The target is an Lsr2-like protein from Actinomycetes.

Target sequence: MAKIQKVTFVDDLDGHEIDSDDAHTVSWSWLGVDYELDVSSANLDKVENGKVTVAKLLDVSTRVGGRKRATTTRSNSAPSSSSKSSSSPTTEIREWAIGAGYDVAPRGRLPKDIVDAYEAAH

Starting binder sequence: SNMTYEPGIIAWKDGKPVVLGMGDEANKKAEKFLEENPNVSEDNIIPIPFKKSEPEKIKKADKVFKKYEEKGDVSDKDVEELMKEAEDIKNQ

Predicted structure:
Amino acid sequence: MAKIQKVTFVDDLDGHEIDSDDAHTVSWSWLGVDYELDVSSANLDKVENGKVTVAKLLDVSTRVGGRKRATTTRSNSAPSSSSKSSSSPTTEIREWAIGAGYDVAPRGRLPKDIVDAYEAAH
Amino acid sequence: SNMTYEPGIIAWKDGKPVVLGMGDEANKKAEKFLEENPNVSEDNIIPIPFKKSEPEKIKKADKVFKKYEEKGDVSDKDVEELMKEAEDIKNQ
Repeated sequence: MAKIQKVTFVDDLDGHEIDSDDAHTVSWSWLGVDYELDVSSANLDKVENGKVTVAKLLDVSTRVGGRKRATTTRSNSAPSSSSKSSSSPTTEIREWAIGAGYDVAPRGRLPKDIVDAYEAAH
Repeated sequence: SNMTYEPGIIAWKDGKPVVLGMGDEANKKAEKFLEENPNVSEDNIIPIPFKKSEPEKIKKADKVFKKYEEKGDVSDKDVEELMKEAEDIKNQ
């Protein structure tokens, strides 16, 4: 009796299951950081035809490497996550928001609600 | 299947399109553009990706993107024409 192992992909843009014949793993880079995402042929066509912003792609992609990773890691020399480096006000707000349970994008503008909440707490 | 892409990049500032070119050069221009315009974000930037496995199409696309980049004053109609030219290249 033969054993068949099935690999199933999930479309990162819409969360639907993709048949392996229709799945595409896309590798791309943005500002020195490497990303991957899995998409169906239909959603890949949307990306190819300019229907998807860089912000959306960043939101749904998985970071897999790149020069910016080395720049954003504060403690590559230690296992602890100590934050002794100075950071911009936006970075400080983002880190607080993540710890407070907000859904914060890794890049781009902070939502006004998050900035307002930070200011109210500080 | 795994695919690697080279993007054409278009950004919008204050509702006006800016064509940033293709590939690594365009990526560097986009970084500088975002640094110089803190009110612009990746929500205002669209990639037009081309497969690196098709270098002849990338050469054609590079000429199209350079044409609009060198024009300087790019309109919404120009972007529509650029995207149609890009689609035509992809369908060759």

All structures and binding outcomes here are computed predictions, and none has been measured.

## Variant 1: M3I

Binder M3, in the first strand, pairs through its backbone with target T25 and S27. Where M3I is made, predicted affinity is preserved. I3 keeps the pairing and adds packing against target H24, to no evident benefit. The starting design remains the reference, the best design so far, on which each variant is built and against which it is judged.

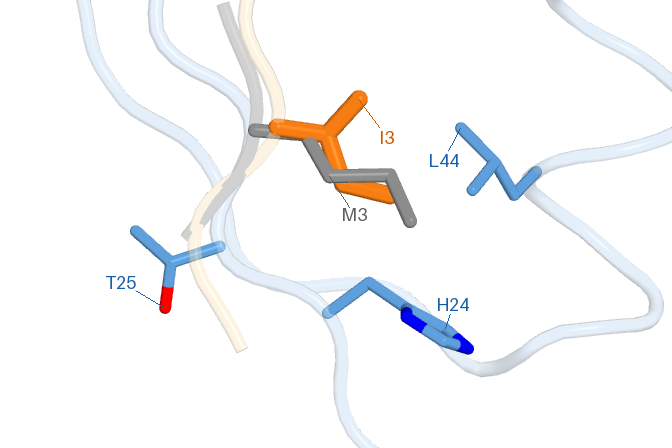
M3I, with the old side chain in gray, the new one in orange, and target H24, T25 and L44 in blue. These views use one predicted model apiece and draw its polar contacts as dashes; a bond that most other predictions lack is treated as absent in the text.

## Variant 2: I45F + I46L

In the binder's third strand, I45 rests on target W30 and V54 and pairs with the V54 backbone, while I46 lies against target G50 and T53. Put simply, I45F + I46L is predicted to make the binder stick less tightly. Both positions keep their partners, and binder M83 gains target G50, so the contacts do not explain the loss. The bulkier ring may fit poorly.

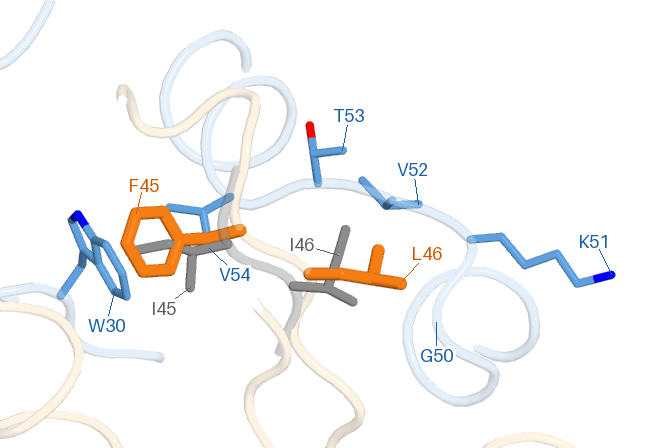
I45F + I46L beside target W30, G50, T53 and V54.

## Variant 3: N27V + I46S

Binder N27, in the first helix, touches target W30 and hydrogen-bonds to the target L31 backbone; binder I46 covers target G50 and T53. Once N27V + I46S is introduced, the design becomes a far weaker binder in the model. V27 still meets W30 but cannot form the side-chain hydrogen bond, and the small S46 only grazes the target. Either loss could contribute.

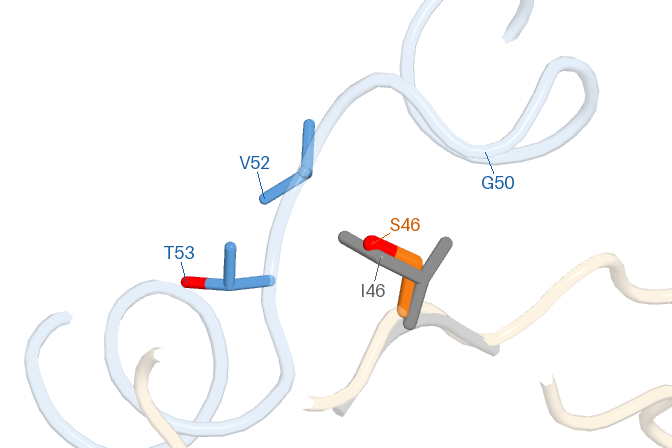
I46S near target G50, V52 and T53.

## Variant 4: I45N + I46F

These changes replace the binder isoleucines that together cover target W30, V54, G50 and T53. The computed call for I45N + I46F is that binding is sharply down. The complex cannot be placed reliably, so the new contacts are unknown. A polar amide plausibly suits W30 and V54 poorly, although the ring at 46 could also be responsible.

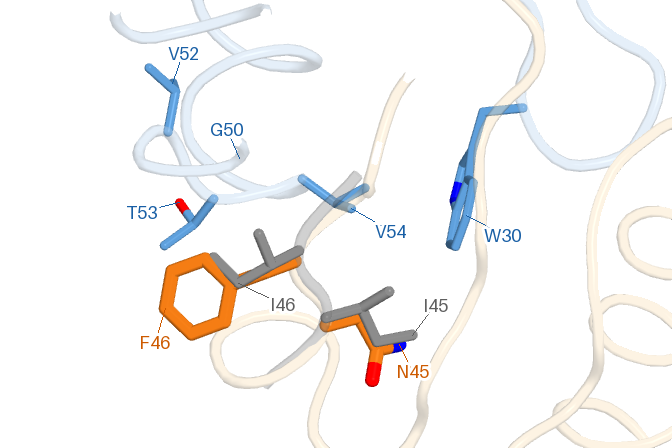
I45N + I46F with target W30, G50, T53 and V54.

## Variant 5: E42V + P47I

Binder loop residue E42 lies against target W30, V54, A55 and L58, hydrogen-bonds to W30 and pairs with the A55 backbone. Binder P47, in the third strand, touches target T53, V54 and L57. Introduced into the binder, E42V + P47I gives a predicted affinity that is severely compromised.

V42 retains the packing and pairing but loses the bond to W30. I47 keeps V54 and trades its other partners for target W28 and W30, while binder N27 loses its bond to target L31. Together, the changes may disturb the fit around W30.

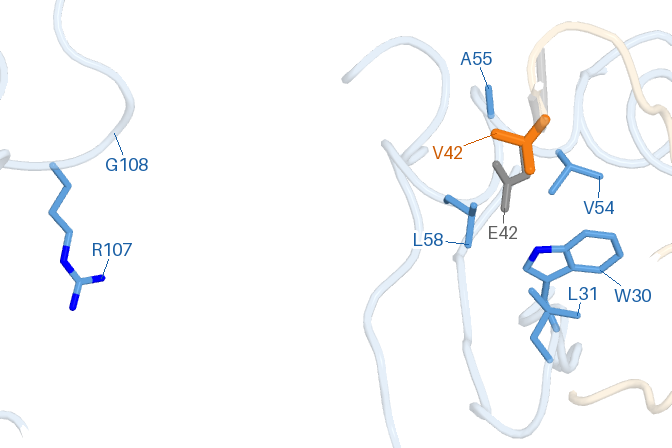
E42V among target W30, V54, A55 and L58.

## Variant 6: Y5L + L34P

Binder Y5, in the first strand, contacts target V26, L44 and E48 and hydrogen-bonds to E48. Binder L34, in the first helix, only brushes target W30 and L31. Introducing Y5L + L34P is expected to lower binding.

L5 keeps V26 and pairs with the target S27 backbone, but no longer reaches L44 or E48, and P34 makes no lasting contact. The shorter reach may be costly, as may proline, which lacks the backbone NH that a helix normally uses.

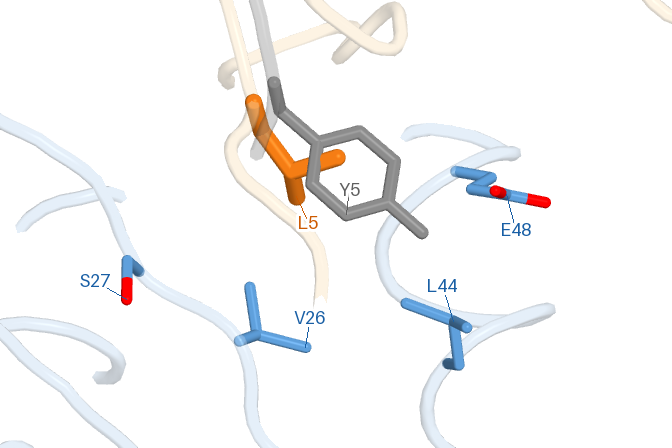
Y5L beside target V26, S27, L44 and E48.

## Variant 7: E31K

Binder E31, in the first helix, leans on target L31. Where E31K is made, modelled affinity holds steady. Lysine keeps the contact despite its opposite charge, suggesting that the target leucine meets the hydrocarbon stem common to both side chains.

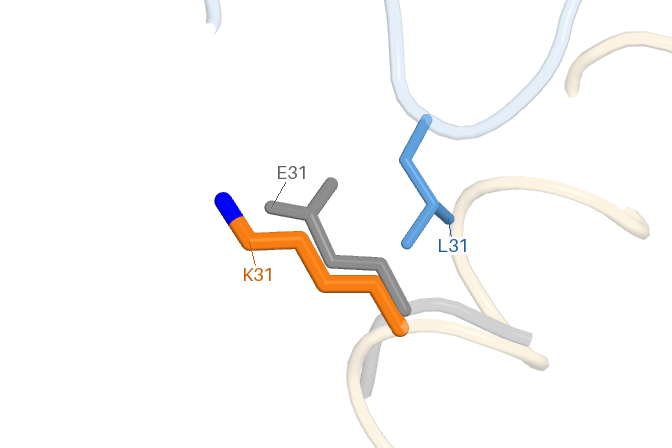
E31K next to target L31.

## Variant 8: N27Q

Binder N27 sits against target W30 and bonds to the target L31 backbone. Put simply, with N27Q the binder is predicted to stick much as before. The longer amide keeps both interactions and also bonds to the target S29 backbone. An added hydrogen bond need not help, since it often replaces one made to water.

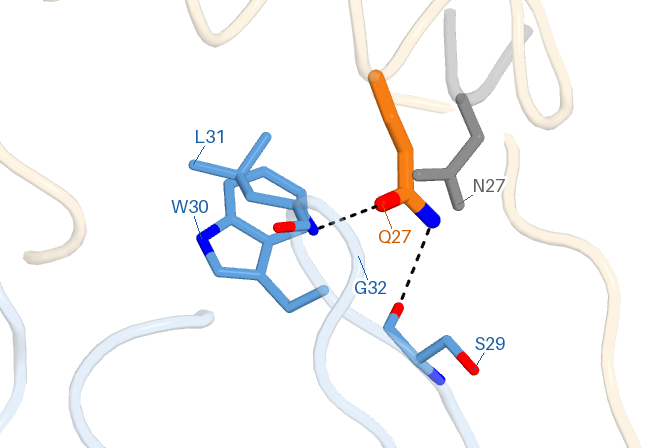
N27Q beside target S29, W30 and L31.

## Variant 9: M3I + N39D

Binder M3 pairs with target T25 and S27, while binder loop residue N39 skims target R109. Once M3I + N39D is introduced, the modelled binder is neither tighter nor weaker. I3 again adds target H24, and D39 forms no stable contact, although its charge could complement the arginine.

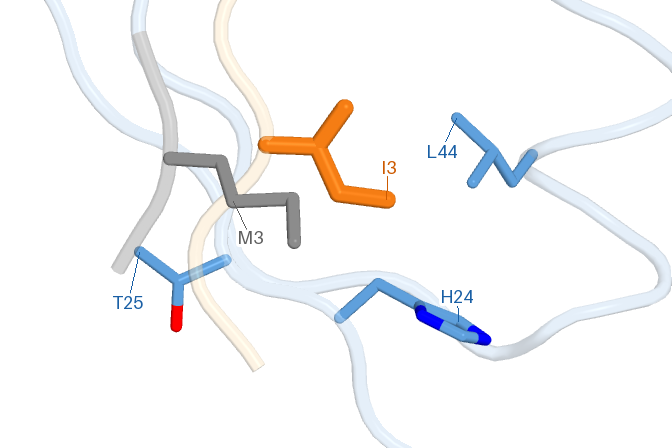
M3I near target H24, T25 and L44.

## Variant 10: E42I

Binder E42, which spans target W30, V54, A55 and L58, now changes alone. The computed call for E42I is that binding is down. I42 keeps V54 and A55 but loses L58 and all contact with W30, and binder D43 slips off A55. A side chain that branches next to the backbone may be poorly shaped to span this patch. The starting design is still the reference.

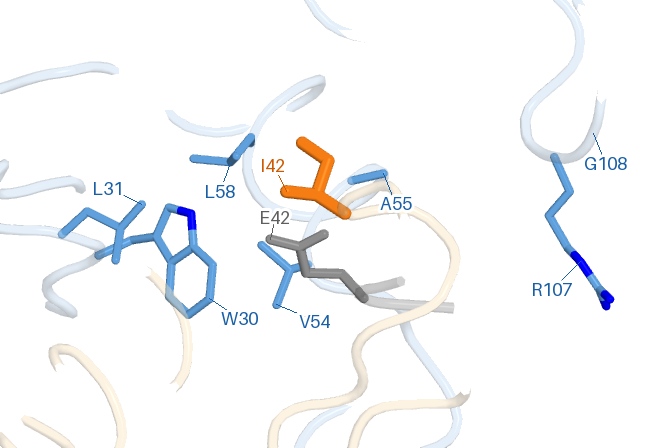
E42I with target W30, V54, A55 and L58.

## Variant 11: E42Y + P49F

Binder E42 faces the patch around target W30, while binder P49, in the third strand, touches target V47 and E48. Introduced together, E42Y + P49F give an improved predicted affinity, and this variant becomes the reference.

Y42 covers target W30, V54, A55 and L58, though without the hydrogen bond to W30. F49 contacts target W28, V47 and L57 and pairs with the E48 backbone, and binder K90 gains a bond to target N49. Replacing proline frees a backbone NH, which probably extends the strand pairing, while tyrosine offers a broad face to a hydrophobic patch. Neither change can be credited alone.

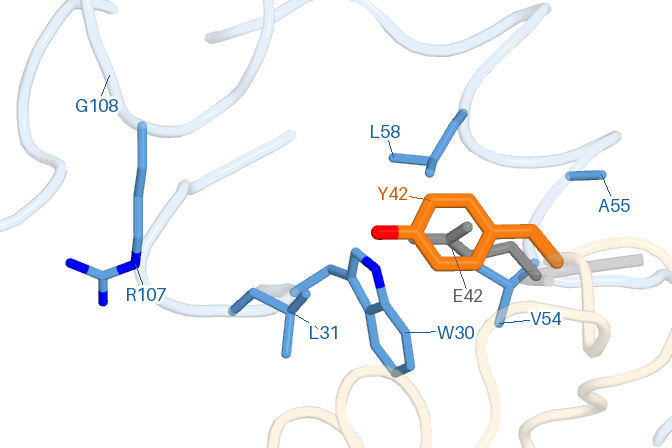
E42Y among target W30, V54, A55 and L58.

## Variant 12: T4Y + F49R

Binder T4, in the first strand, scarcely reaches target S27; binder F49 lies against target W28, V47 and L57. Introducing T4Y + F49R is predicted to lower binding, so neither change is kept.

Y4 settles on S27. R49 retains W28 and the backbone pairing but loses V47 and L57, perhaps because a charged group suits these nonpolar neighbours poorly. Binder I9 also leaves target W30, and binder N27 loses its bond to target L31.

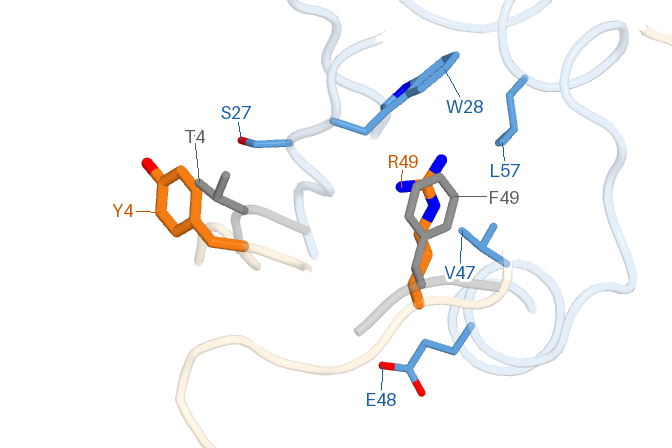
T4Y + F49R with target S27, W28, V47, E48 and L57.

## Variant 13: D43A + F49L

Binder loop residue D43 now only grazes target T53 and A55, whereas binder F49 engages target W28, V47 and L57. Where D43A + F49L is made, predicted affinity climbs, and both changes enter the reference.

A43 stays peripheral. L49 packs against V47 alone and keeps the backbone bond to target E48, while binder T4 and M83 gain target S27 and G50, respectively. The smaller leucine may let the strands seat better, or removing the aspartate's charge may help.

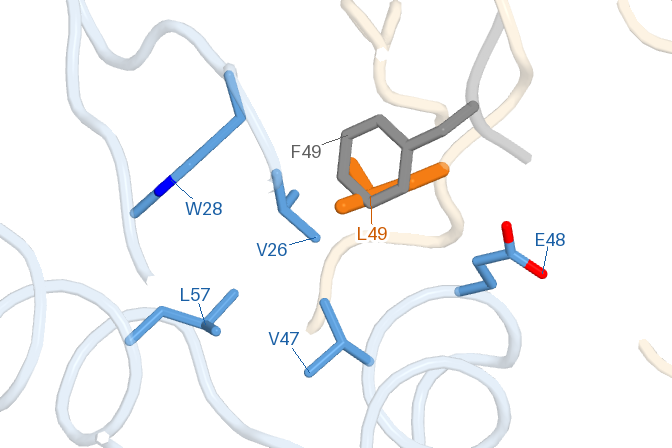
F49L beside target W28, V47, E48 and L57.

## Variant 14: I46L

Binder I46 rests on target G50 and T53. Put simply, I46L leaves the binder sticking about as tightly in the model, and it is not adopted. L46 adds target V52, while binder M83 loses G50. This tolerance points to I45F as the likelier liability in variant 2, although the background differs.

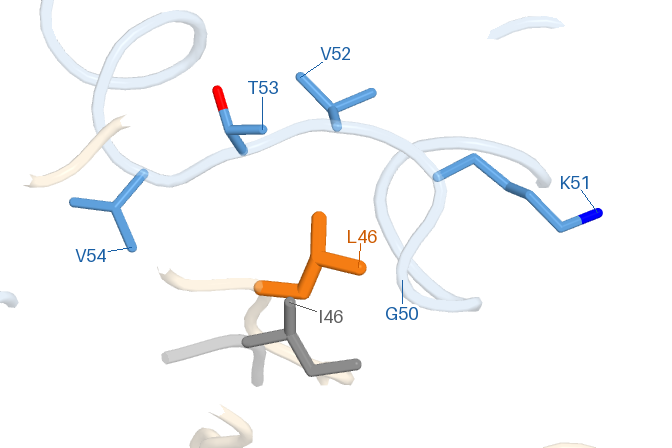
I46L near target G50, V52 and T53.

## Variant 15: M3I

Binder M3 still pairs with the backbone of target T25 and S27. Once M3I is introduced into this reference, the design becomes a weaker binder by prediction and is set aside. The pairing survives, but I3 lacks its earlier contact with target H24, and binder M83 leaves target G50. These small differences do not clearly explain why a formerly neutral change now carries a cost.

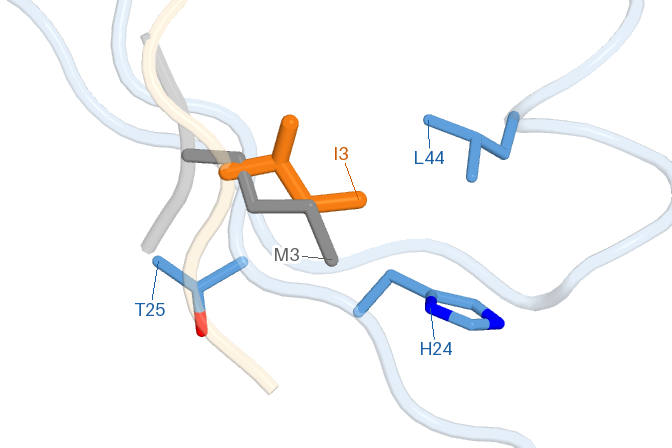
M3I with target H24, T25 and L44.

## Variant 16: A43R + L49Y

Binder A43 lies at the fringe of target T53 and A55; binder L49 touches target V47 and pairs with E48. The computed call for A43R + L49Y is that binding is down, so the reference stands.

R43 packs against A55 and Y49 adds target W28. However, binder S1 and Y5 lose backbone bonds to target A23 and S27, respectively, and binder T4 leaves S27. The local gains may come at the expense of first-strand pairing.

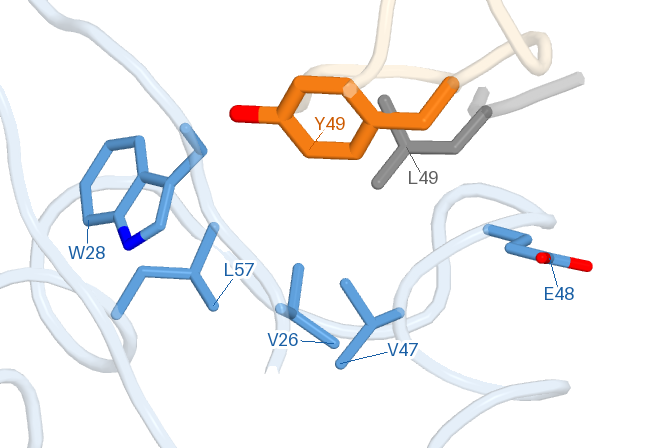
L49Y beside target V26, W28, V47 and E48.

## Variant 17: N27Q

In the current reference, binder N27 bonds to the target L31 backbone but no longer packs against target W30. Introduced here, N27Q gives an improved predicted affinity and is carried forward.

Q27 keeps the bond and regains W30. Binder Y42 adds a hydrogen bond to W30 and binder L49 packs against target E48, although binder I45 loses W30 and M83 loses target G50. Glutamine's extra methylene probably restores packing that asparagine still supplied in the starting design, which would explain the tie in variant 8.

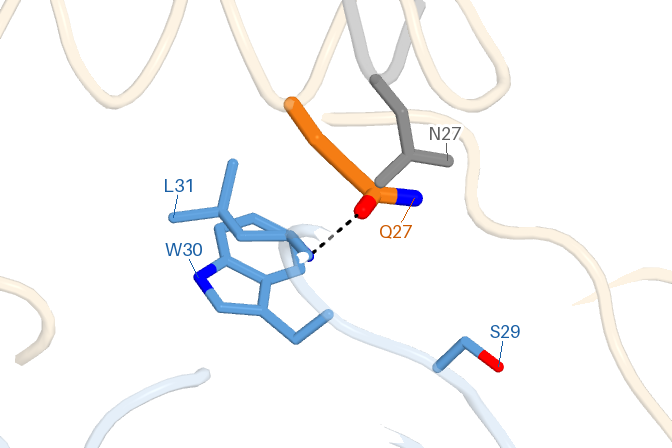
N27Q next to target S29, W30 and L31.

## Variant 18: A30D + A43I

Binder A30, in the first helix, sits against target W30, while binder A43 brushes target T53 and A55. Introducing A30D + A43I is expected to lower binding greatly, and both are discarded.

The binder shifts on the target, neither new residue holds a contact, and binder Y42 loses target W30 and V54. A carboxylate pressed against the tryptophan ring is a plausible cause, but A43I may share the responsibility.

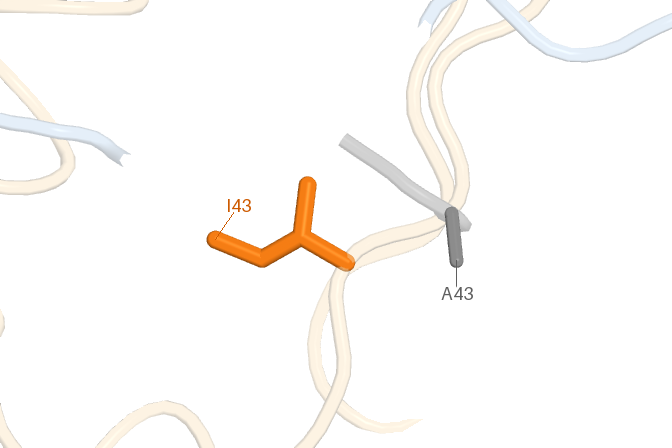
A43I, with the old binder laid onto the new pose and no target residue close enough to draw.

## Variant 19: Y42L

Binder Y42 covers target W30, V54, A55 and L58 and hydrogen-bonds to W30. Where Y42L is made, predicted affinity is preserved, and the reference keeps tyrosine. L42 gives up that bond and L58 but retains the other packing and the A55 backbone pairing. Leucine reaches W30 where isoleucine in variant 10 does not, suggesting that shape matters more here than the side-chain hydrogen bond.

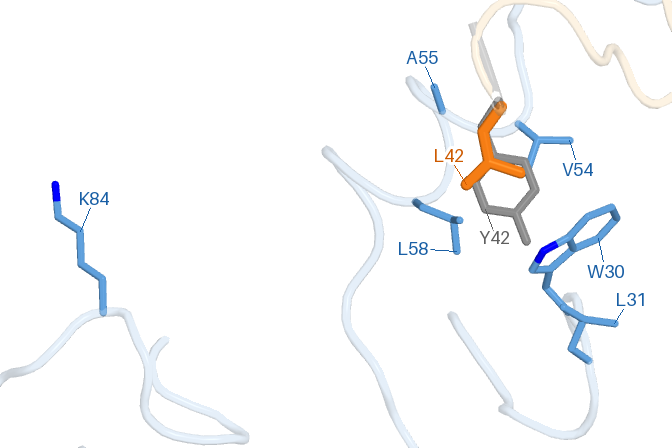
Y42L among target W30, V54, A55 and L58.

## The final design and what the target wants

The best design is variant 17, which differs from the start by N27Q + E42Y + D43A + P49L. It is predicted to bind far better than the starting design, with a confidently modelled interface.

Final binder sequence: SNMTYEPGIIAWKDGKPVVLGMGDEAQKKAEKFLEENPNVSYANIIPILFKKSEPEKIKKADKVFKKYEEKGDVSDKDVEELMKEAEDIKNQ

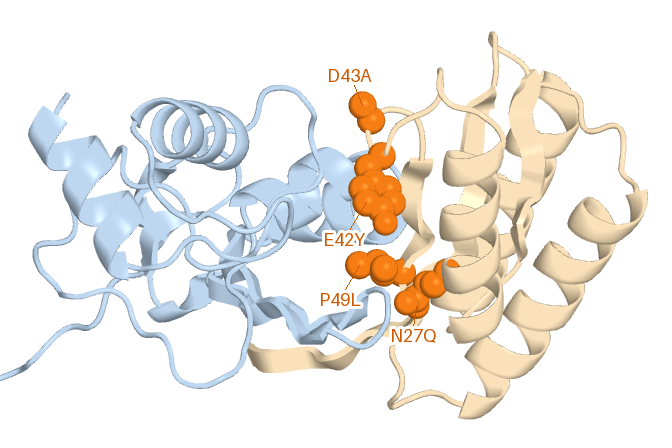
The final complex, with the target in pale blue, the binder in pale orange and the side chains that differ from the start as orange spheres.

The predictions favor a binder that pairs with the target backbone in two regions. Binder S1, M3 and Y5 run along target A23, T25 and S27, with the Y5 side chain reaching target V26 and E48. Binder positions 42, 45 and 49 pair with target A55, V54 and E48, and binder K90 bonds to target E48 and N49. Moderate hydrophobic side chains suit the binder's third strand: isoleucine at 45, isoleucine or leucine at 46, proline at 47 and leucine at 49.

Around target W30, the predictions favor binder I9, a long amide at 27 that also reaches the target L31 backbone, a small alanine at 30, and tyrosine or leucine at 42. Binder position 31 accepts either charge, and alanine serves at 43.

Single changes argue against isoleucine at binder position 42 and, in the improved background, at 3. Paired changes caution, less conclusively, against aspartate at 30, valine at 42, large residues at 43, aromatic or polar residues at 45 and 46, arginine or tyrosine at 49, and proline in the first helix. Added contacts alone do not ensure better predicted binding, and a change is worth reassessing whenever its surroundings change.